A nanobody against coiled-coil-helix-coiled-coil-helix domain-containing protein 7

The starting design is a nanobody that rests its CDR3 loop against a helix of coiled-coil-helix-coiled-coil-helix domain-containing protein 7, while CDR1 meets the target's C-terminal tail. All structures and binding outcomes here come from computation, and none has been measured.

Target sequence: MSRNVQRLRDHDTNPCLAETDASRQCMDDNNYRKDMCASYFLKYKNCRKFWHAIMIQRRRDDVKPNMPTADERENILKSIGGTPY

Starting nanobody: QVQLVESGGGLVQAGDSLTLSCAASGRYLIFFAMGWFRQHPGKEREFVASISWSDGSTYYADSVKGRFTISRDDVKNMVYLQMNSLKPEDTAVYYCAADFLSDDVTNPKTFSYWGQGTQVTVSS

In silico complex, binder last:
């Protein structure tokens, strides 16, 4: 089973996959020292906050799916000028 | 990658007014809740005032209600604290703070970005 296929499917359902991967990479590169990776953890936290807020608003507006797809997320980020997290 | 720089602190007399300013830099600042916290000697930081990111709602500690006003200028990326009727017990280091999409705007532990602080001293 291809690792790339699983990551692509995770990207469709996990809006913060890249941020998760970056945090893991930082920990791997720094002998699991959390203090060295605080900025990556903050970016992941803010990513989660952002897409949660979008999902809640879409639910209030009865927009399905409530969590935007990968393509919809790309369009949303483009409309605000890039990634806010 | 938000940076905050406070200014406007100083020595004043009881009853005076003082305006603190916080210059914010970074991207997407409109999504940040902004607040002022203060630290009395030997004590932990305490909440003073905050302004929400979503609708601009303001919140104040009971000890400053009616005397202090928080505001923000999203064009200049400035946050202000207008302090009127200052008392000696307002003497503290005042910190500007910011947090992305924060829902808990009165708890210093939830704020991720902090300025260096500015000293306010109110003499009798």
């Amino acid at each position: 089973m291809s690792r790339n296929v699983q990551r692509l499917r995770d990207h469709d359902t996990n809006p913060c996959l890249a941020e998760t991967d970056a945090s893991r990479q930082c920990m791997d590169d720094n002998n699991y020292r959390k203090d060295m990776c605080a900025s990556y953890f903050l970016k992941y936290k803010n990513c989660r906050k952002f897409w949660h807020a979008i999902m809640i608003q879409r639910r209030r507006d009865d927009v399905k799916p409530n969590m935007p797809t990968a393509d919809e997320r790309e369009n949303i980020l483009k409309s605000i000028g890039g990634t806010p997290y | 990658q938000v940076q905050l720089v406070e200014s406007g602190g100083g020595l004043v007399q009881a009853g005076d007014s003082l305006t603190l300013s916080c210059a914010a830099s970074g991207r997407y600042l409109i999504f940040f809740a902004m607040g002022w916290f203060r630290q009395h000697p030997g004590k932990e930081r305490e909440f003073v005032a905050s302004i929400s990111w979503s609708d601009g709602s303001t919140y104040y500690a009971d000890s400053v209600k009616g005397r202090f006003t928080i505001s923000r200028d999203d064009v200049k990326n400035m946050v202000y604290l207008q302090m009127n009727s200052l008392k000696p017990e307002d003497t503290a280091v005042y910190y500007c703070a910011a947090d992305f999409l924060s829902d808990d705007v009165t708890n210093p532990k939830t704020f991720s970005y902090w300025g260096q602080g500015t000293q306010v001293t109110v003499s009798s």

Residues are numbered sequentially along each chain, without an antibody numbering scheme. Each round mutates the working design, the best so far, and is compared with it.

Round 1 makes Y28W and F31G in CDR1. Y28 hydrogen-bonds to the backbone of target I80, G81 and G82 and lies along G82, T83 and P84, while F31 leans on P84. I'd call the pair a heavy loser for predicted binding. No reliable binding geometry emerges. Tryptophan may crowd the tail, or glycine may leave the proline uncovered.

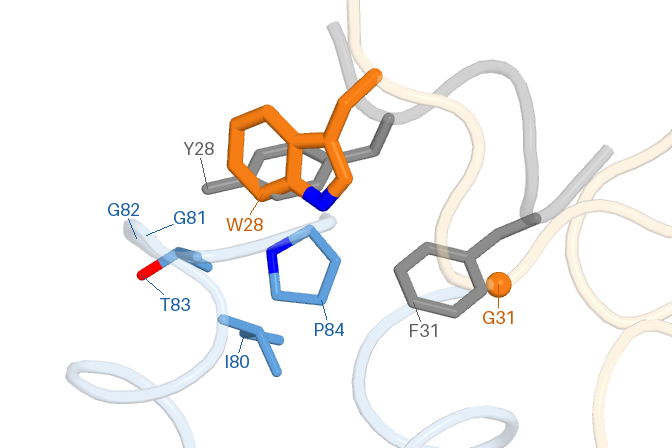
Y28W and F31G beside target I80 to P84, with old side chains gray, new ones orange and target residues blue. These views use one predicted model apiece and draw its polar contacts as dashes; a bond that most other predictions lack is treated as absent in the text.

Round 2 tries D99L and F100L in CDR3. D99 forms a salt bridge with target K49. F100 contacts target N46, F50 and P84, and its backbone hydrogen-bonds to K49. For predicted binding, the pair is strongly detrimental, and the nanobody's placement becomes uncertain. Losing either the charge pair or the ring could be responsible.

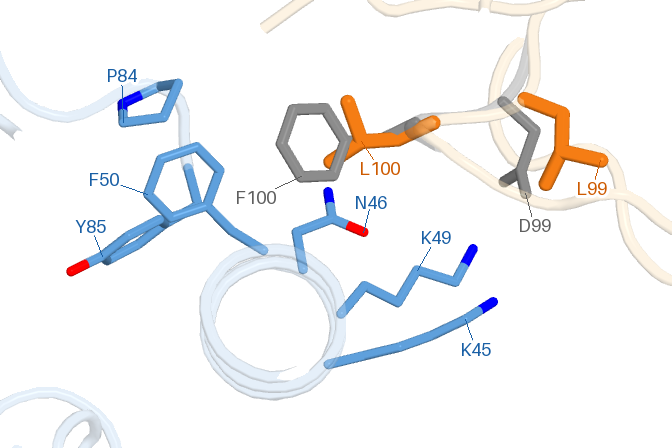
D99L and F100L laid onto the earlier pose, near target N46, K49, F50 and P84.

Round 3 makes Y28F and F31Y, moving a hydroxyl between the rings that meet the target's tail and its P84. Following these mutations, the modelled complex is more stable, and both enter the working design. F28 lies along target I80 through P84 without the old hydrogen bonds, and Y31 keeps the P84 contact. Those bonds appear dispensable, though neither mutation can take sole credit.

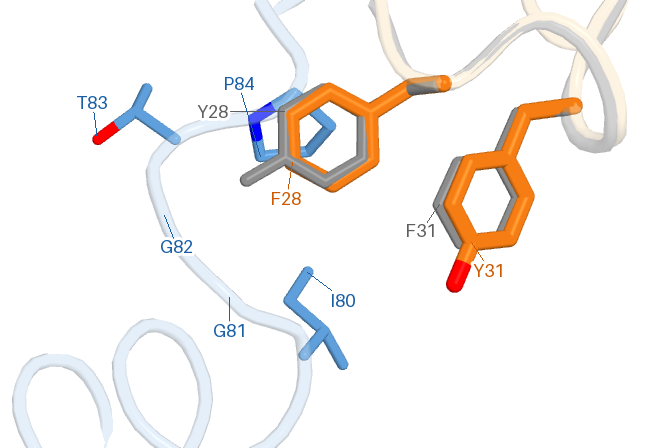
Y28F and F31Y beside target I80 to P84.

Round 4 tries L101Q and S102W in CDR3. L101 rests against target K49 and F50, while S102 only grazes K49. If these go ahead, the working design is expected to remain by far the better binder. The variant finds no dependable position. Glutamine probably suits the phenylalanine ring and lysine's hydrocarbon stem poorly, though tryptophan's bulk may also interfere.

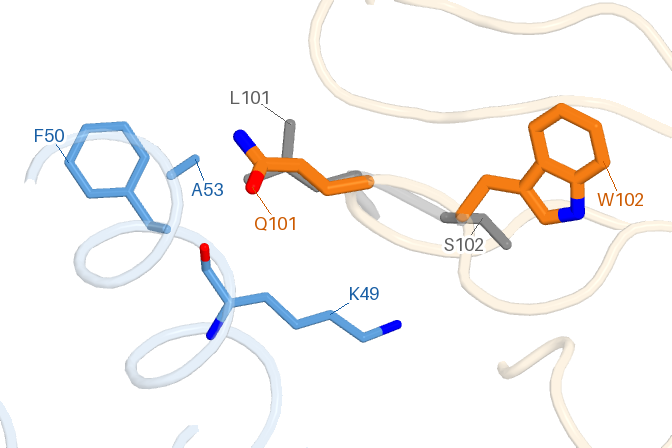
L101Q and S102W near target K49, F50 and A53.

Round 5 makes F100Y and L101S, at the neighbours that share target F50 and K49. Carrying them, the nanobody is greatly impaired in predicted binding, and its orientation is unresolved. Both make a greasy contact more polar, which plausibly raises the cost of shedding water.

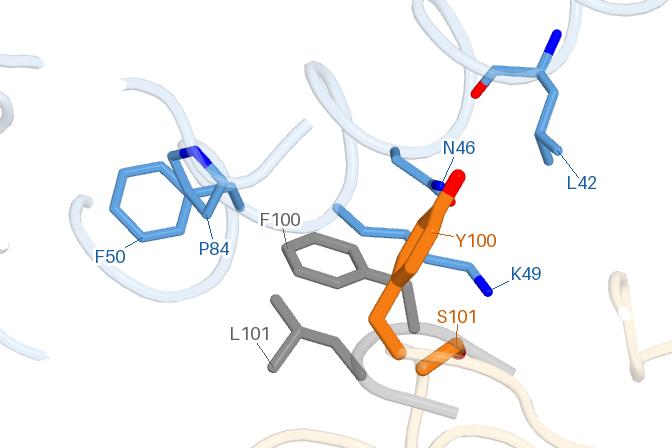
F100Y and L101S laid onto the earlier pose, near target N46, K49, F50 and P84.

Round 6 pairs L29F, at a CDR1 position with no lasting target contact, with F100L, at the ring touching target N46, F50 and P84. The pair sharply weakens predicted binding and leaves no trustworthy complex. Leucine may fill the ring's space badly, although F29 could also disturb CDR1.

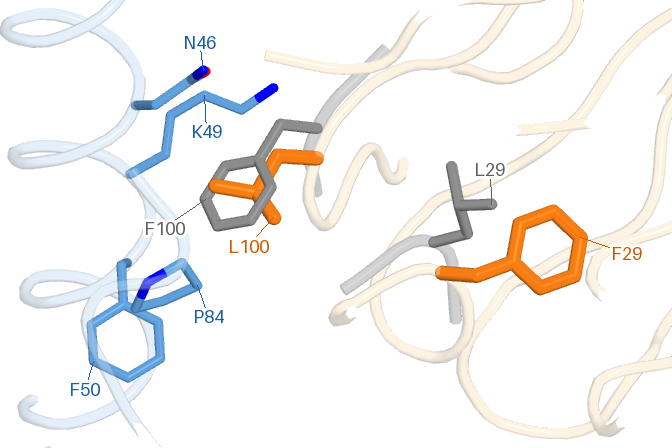
L29F and F100L, with target N46, K49, F50 and P84.

Round 7 tries R27F and F28I. R27 hydrogen-bonds to the backbone of target G81, and F28 lines the tail. I'd call this a big loser for modelled binding, with no clear docking arrangement. Phenylalanine lacks arginine's hydrogen-bond donors, and branched isoleucine may fit the tail less well than a flat ring.

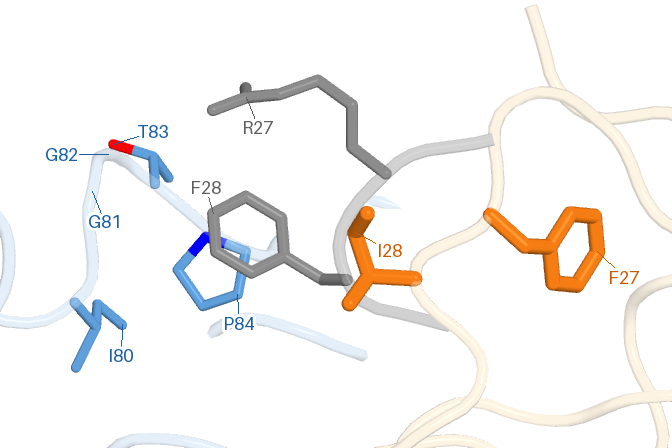
R27F and F28I laid onto the earlier pose, beside target I80 to P84.

Round 8 combines F28Y, at the ring along the tail, with Y113W in CDR3, where tyrosine touches target L42. For predicted binding, the combination is severely detrimental, and the model cannot place it reliably. The starting design accommodates Y28, so suspicion falls on the larger W113, though it is not tested alone.

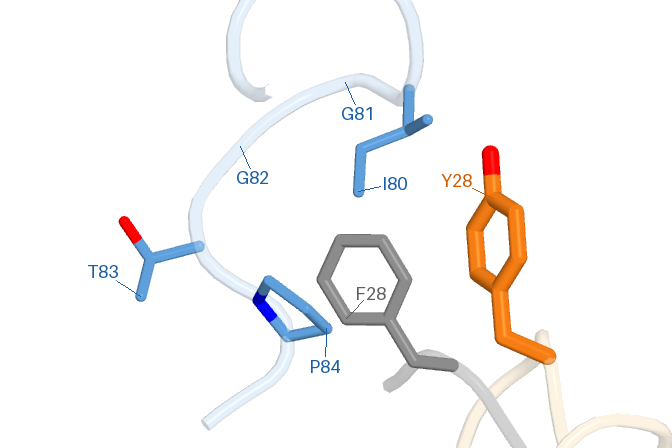
F28Y laid onto the earlier pose, beside target I80 to P84.

Round 9 makes F32Y in CDR1 and S52I in CDR2. Neither original residue touches the target consistently. Following these mutations, the modelled complex is much more stable, and both join the working design. Y32 brushes target P84, I52 stays out of steady contact, and Y31 now also reaches target F50. These small differences hardly explain so large a gain, which may come from better support of the loops.

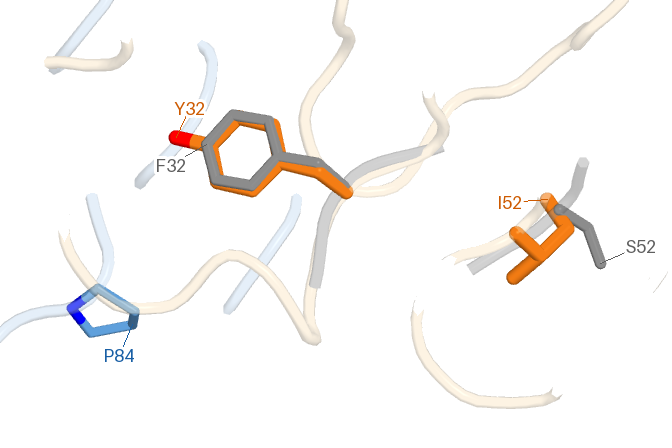
F32Y and S52I, with target P84.

Round 10 tries Y31A and S102Y. Y31 spans target F50 and P84, while S102 skims K49. If these go ahead, the working design is predicted to stay far ahead. The nanobody adopts a different pose, with A31 just reaching target F50 and A53, and Y102 lying against K49 and hydrogen-bonding to it through the backbone. These contacts apparently cannot replace a ring linking helix and tail.

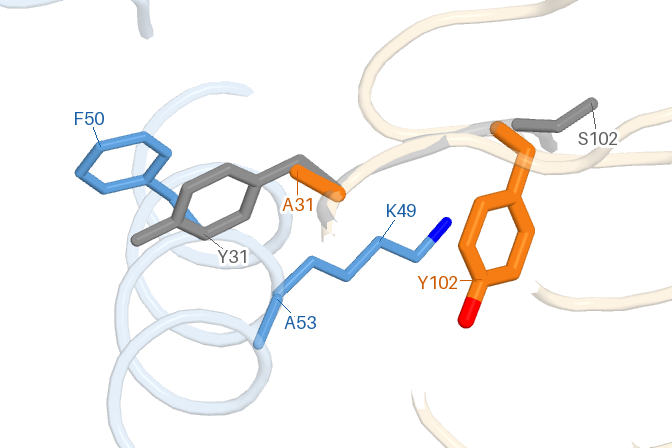
Y31A and S102Y near target K49, F50 and A53, with the old binder laid onto the new pose.

Round 11 makes F28L and Y31I, replacing the rings that cover the tail and target F50. Carrying them, the nanobody is badly impaired in computed binding and has no well-defined pose. Both replacements are hydrophobic, suggesting that aromatic shape matters at one or both positions.

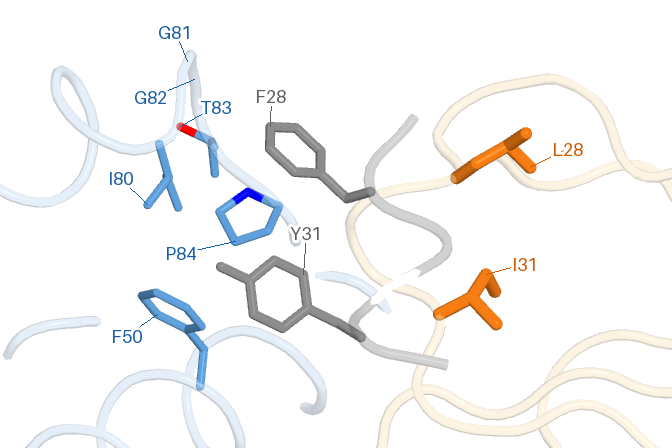
F28L and Y31I laid onto the earlier pose, near target F50 and I80 to P84.

Round 12 tries Y32M and, in CDR3, D103E. Y32 lightly touches target P84, as D103 does K49. The pair greatly weakens predicted binding. The pose shifts and M32 has no stable contact. E103 meets target H52 and I56 and forms a salt bridge with R59, while binder D55 pairs with target R60. Y31 trades target P84 for I54 and I80, and F28 loses G82 and T83. The new salt bridges seem poor compensation for a looser hold on the tail.

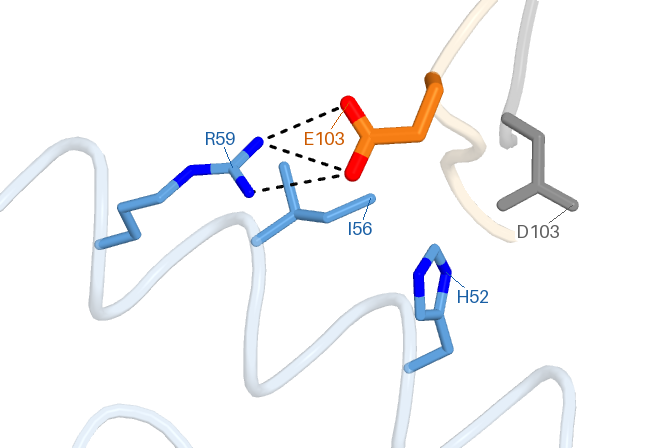
D103E near target H52, I56 and R59, with the old binder laid onto the new pose.

Round 13 combines Y32M, again at the edge of target P84, with L101D, at the leucine against K49 and F50. I'd call this a major loser for predicted binding, and no convincing complex forms. Despite the nearby lysine, burying a carboxylate against F50 is probably costly, and M32 may contribute too.

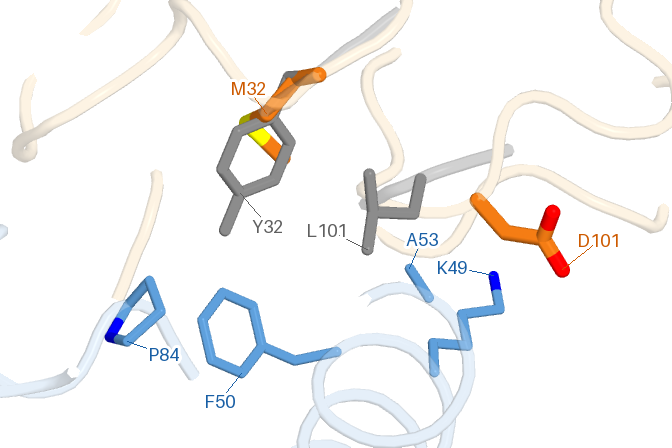
Y32M and L101D laid onto the earlier pose, near target K49, F50, A53 and P84.

Round 14 makes Y31H and Y113W. Y31 covers target F50 and P84, while Y113 touches L42 and by now hydrogen-bonds to N46. For modelled binding, the pair is highly detrimental. In a shifted pose, H31 meets target F50 and I54, and W113 has no persistent contact. Binder D55 and S57 bond to target R60, and L101 reaches A53. However, F28 loses target G82, and F100 loses N46 and its hydrogen bond to K49. Both tyrosines may help hold the nanobody in register.

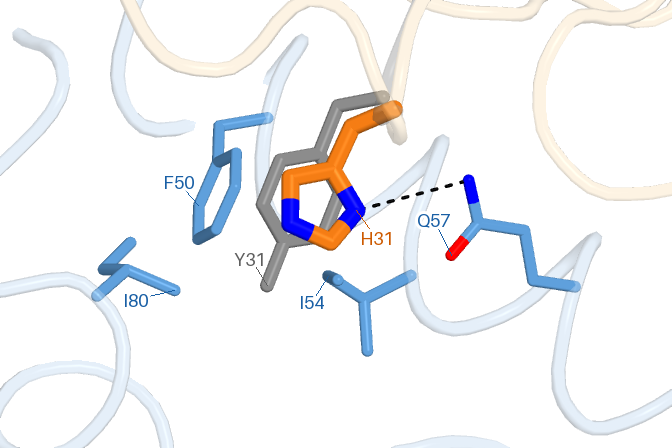
Y31H near target F50, I54, Q57 and I80, with the old binder laid onto the new pose.

Round 15 tries R27F and F100L. R27 bonds to the backbone of target G81, and F100 sits among N46, K49, F50 and P84. Following these mutations, the predicted complex is far less stable, with no settled geometry. F100L has now accompanied losses with different partners, which implicates it without isolating it.

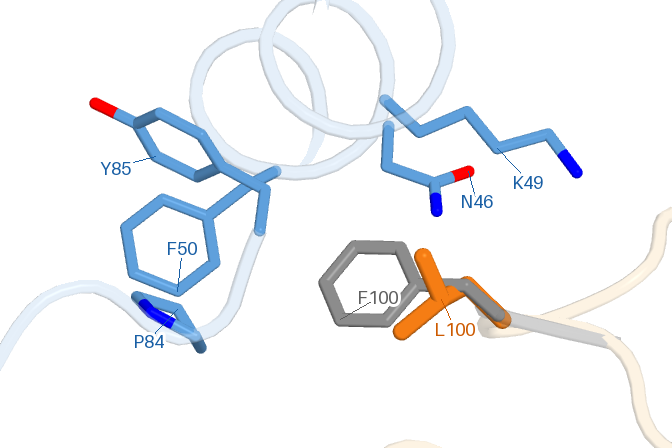
F100L laid onto the earlier pose, near target N46, K49, F50, P84 and Y85.

Round 16 makes F100G and Y113V, at the CDR3 rings that flank target N46 and reach F50 and L42 respectively. If these go ahead, the working design is expected to be much the better binder. The variant cannot be positioned with confidence, probably because the smaller residues leave much of the helix uncovered.

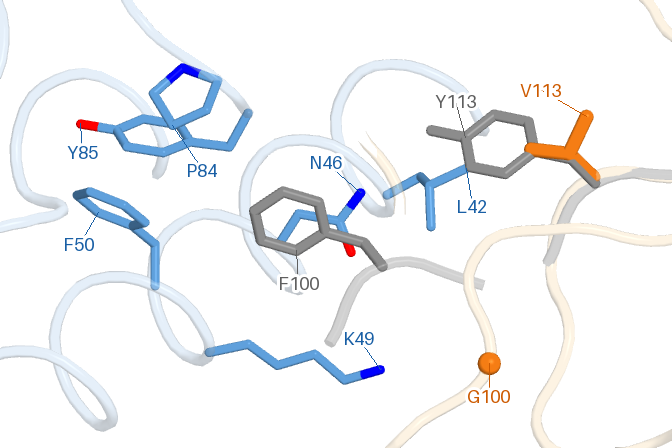
F100G and Y113V laid onto the earlier pose, near target L42, N46, K49, F50 and P84.

The best design overall comes from round 9 and carries Y28F, F31Y, F32Y and S52I. It is predicted to bind far better than the start, with a confidently modelled interface.

Final nanobody: QVQLVESGGGLVQAGDSLTLSCAASGRFLIYYAMGWFRQHPGKEREFVASIIWSDGSTYYADSVKGRFTISRDDVKNMVYLQMNSLKPEDTAVYYCAADFLSDDVTNPKTFSYWGQGTQVTVSS

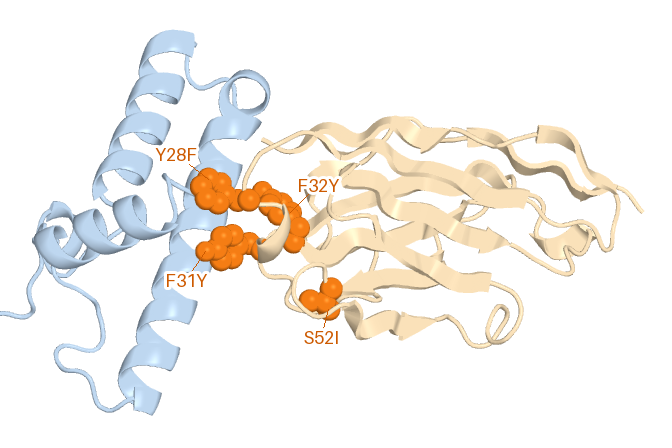
The final complex, with the target pale blue, the binder pale orange and side chains that differ from the start as orange spheres.

The predictions favor a binder that holds the target's helix and tail together. That means aromatic rings at binder positions 28 and 31, with F28 along the tail and Y31 across target F50 and P84. In CDR3 they favor phenylalanine at 100, between helix and tail, and hydrophobic leucine at 101, against target K49 and F50. Around this core, R27 donates a hydrogen bond to target G81, D99 supplies a negative charge for K49, S112 and Y113 cover L42, and Y113 bonds to N46. Y32 and I52 are favored as a pair despite little direct contact.

The predictions discourage replacing the interface rings with small or aliphatic residues, enlarging 28 or 113 to tryptophan, putting polar groups at 101, and trading the hold on the tail for salt bridges near target R59 and R60. Because every round changes two residues, these preferences at single positions remain inferences.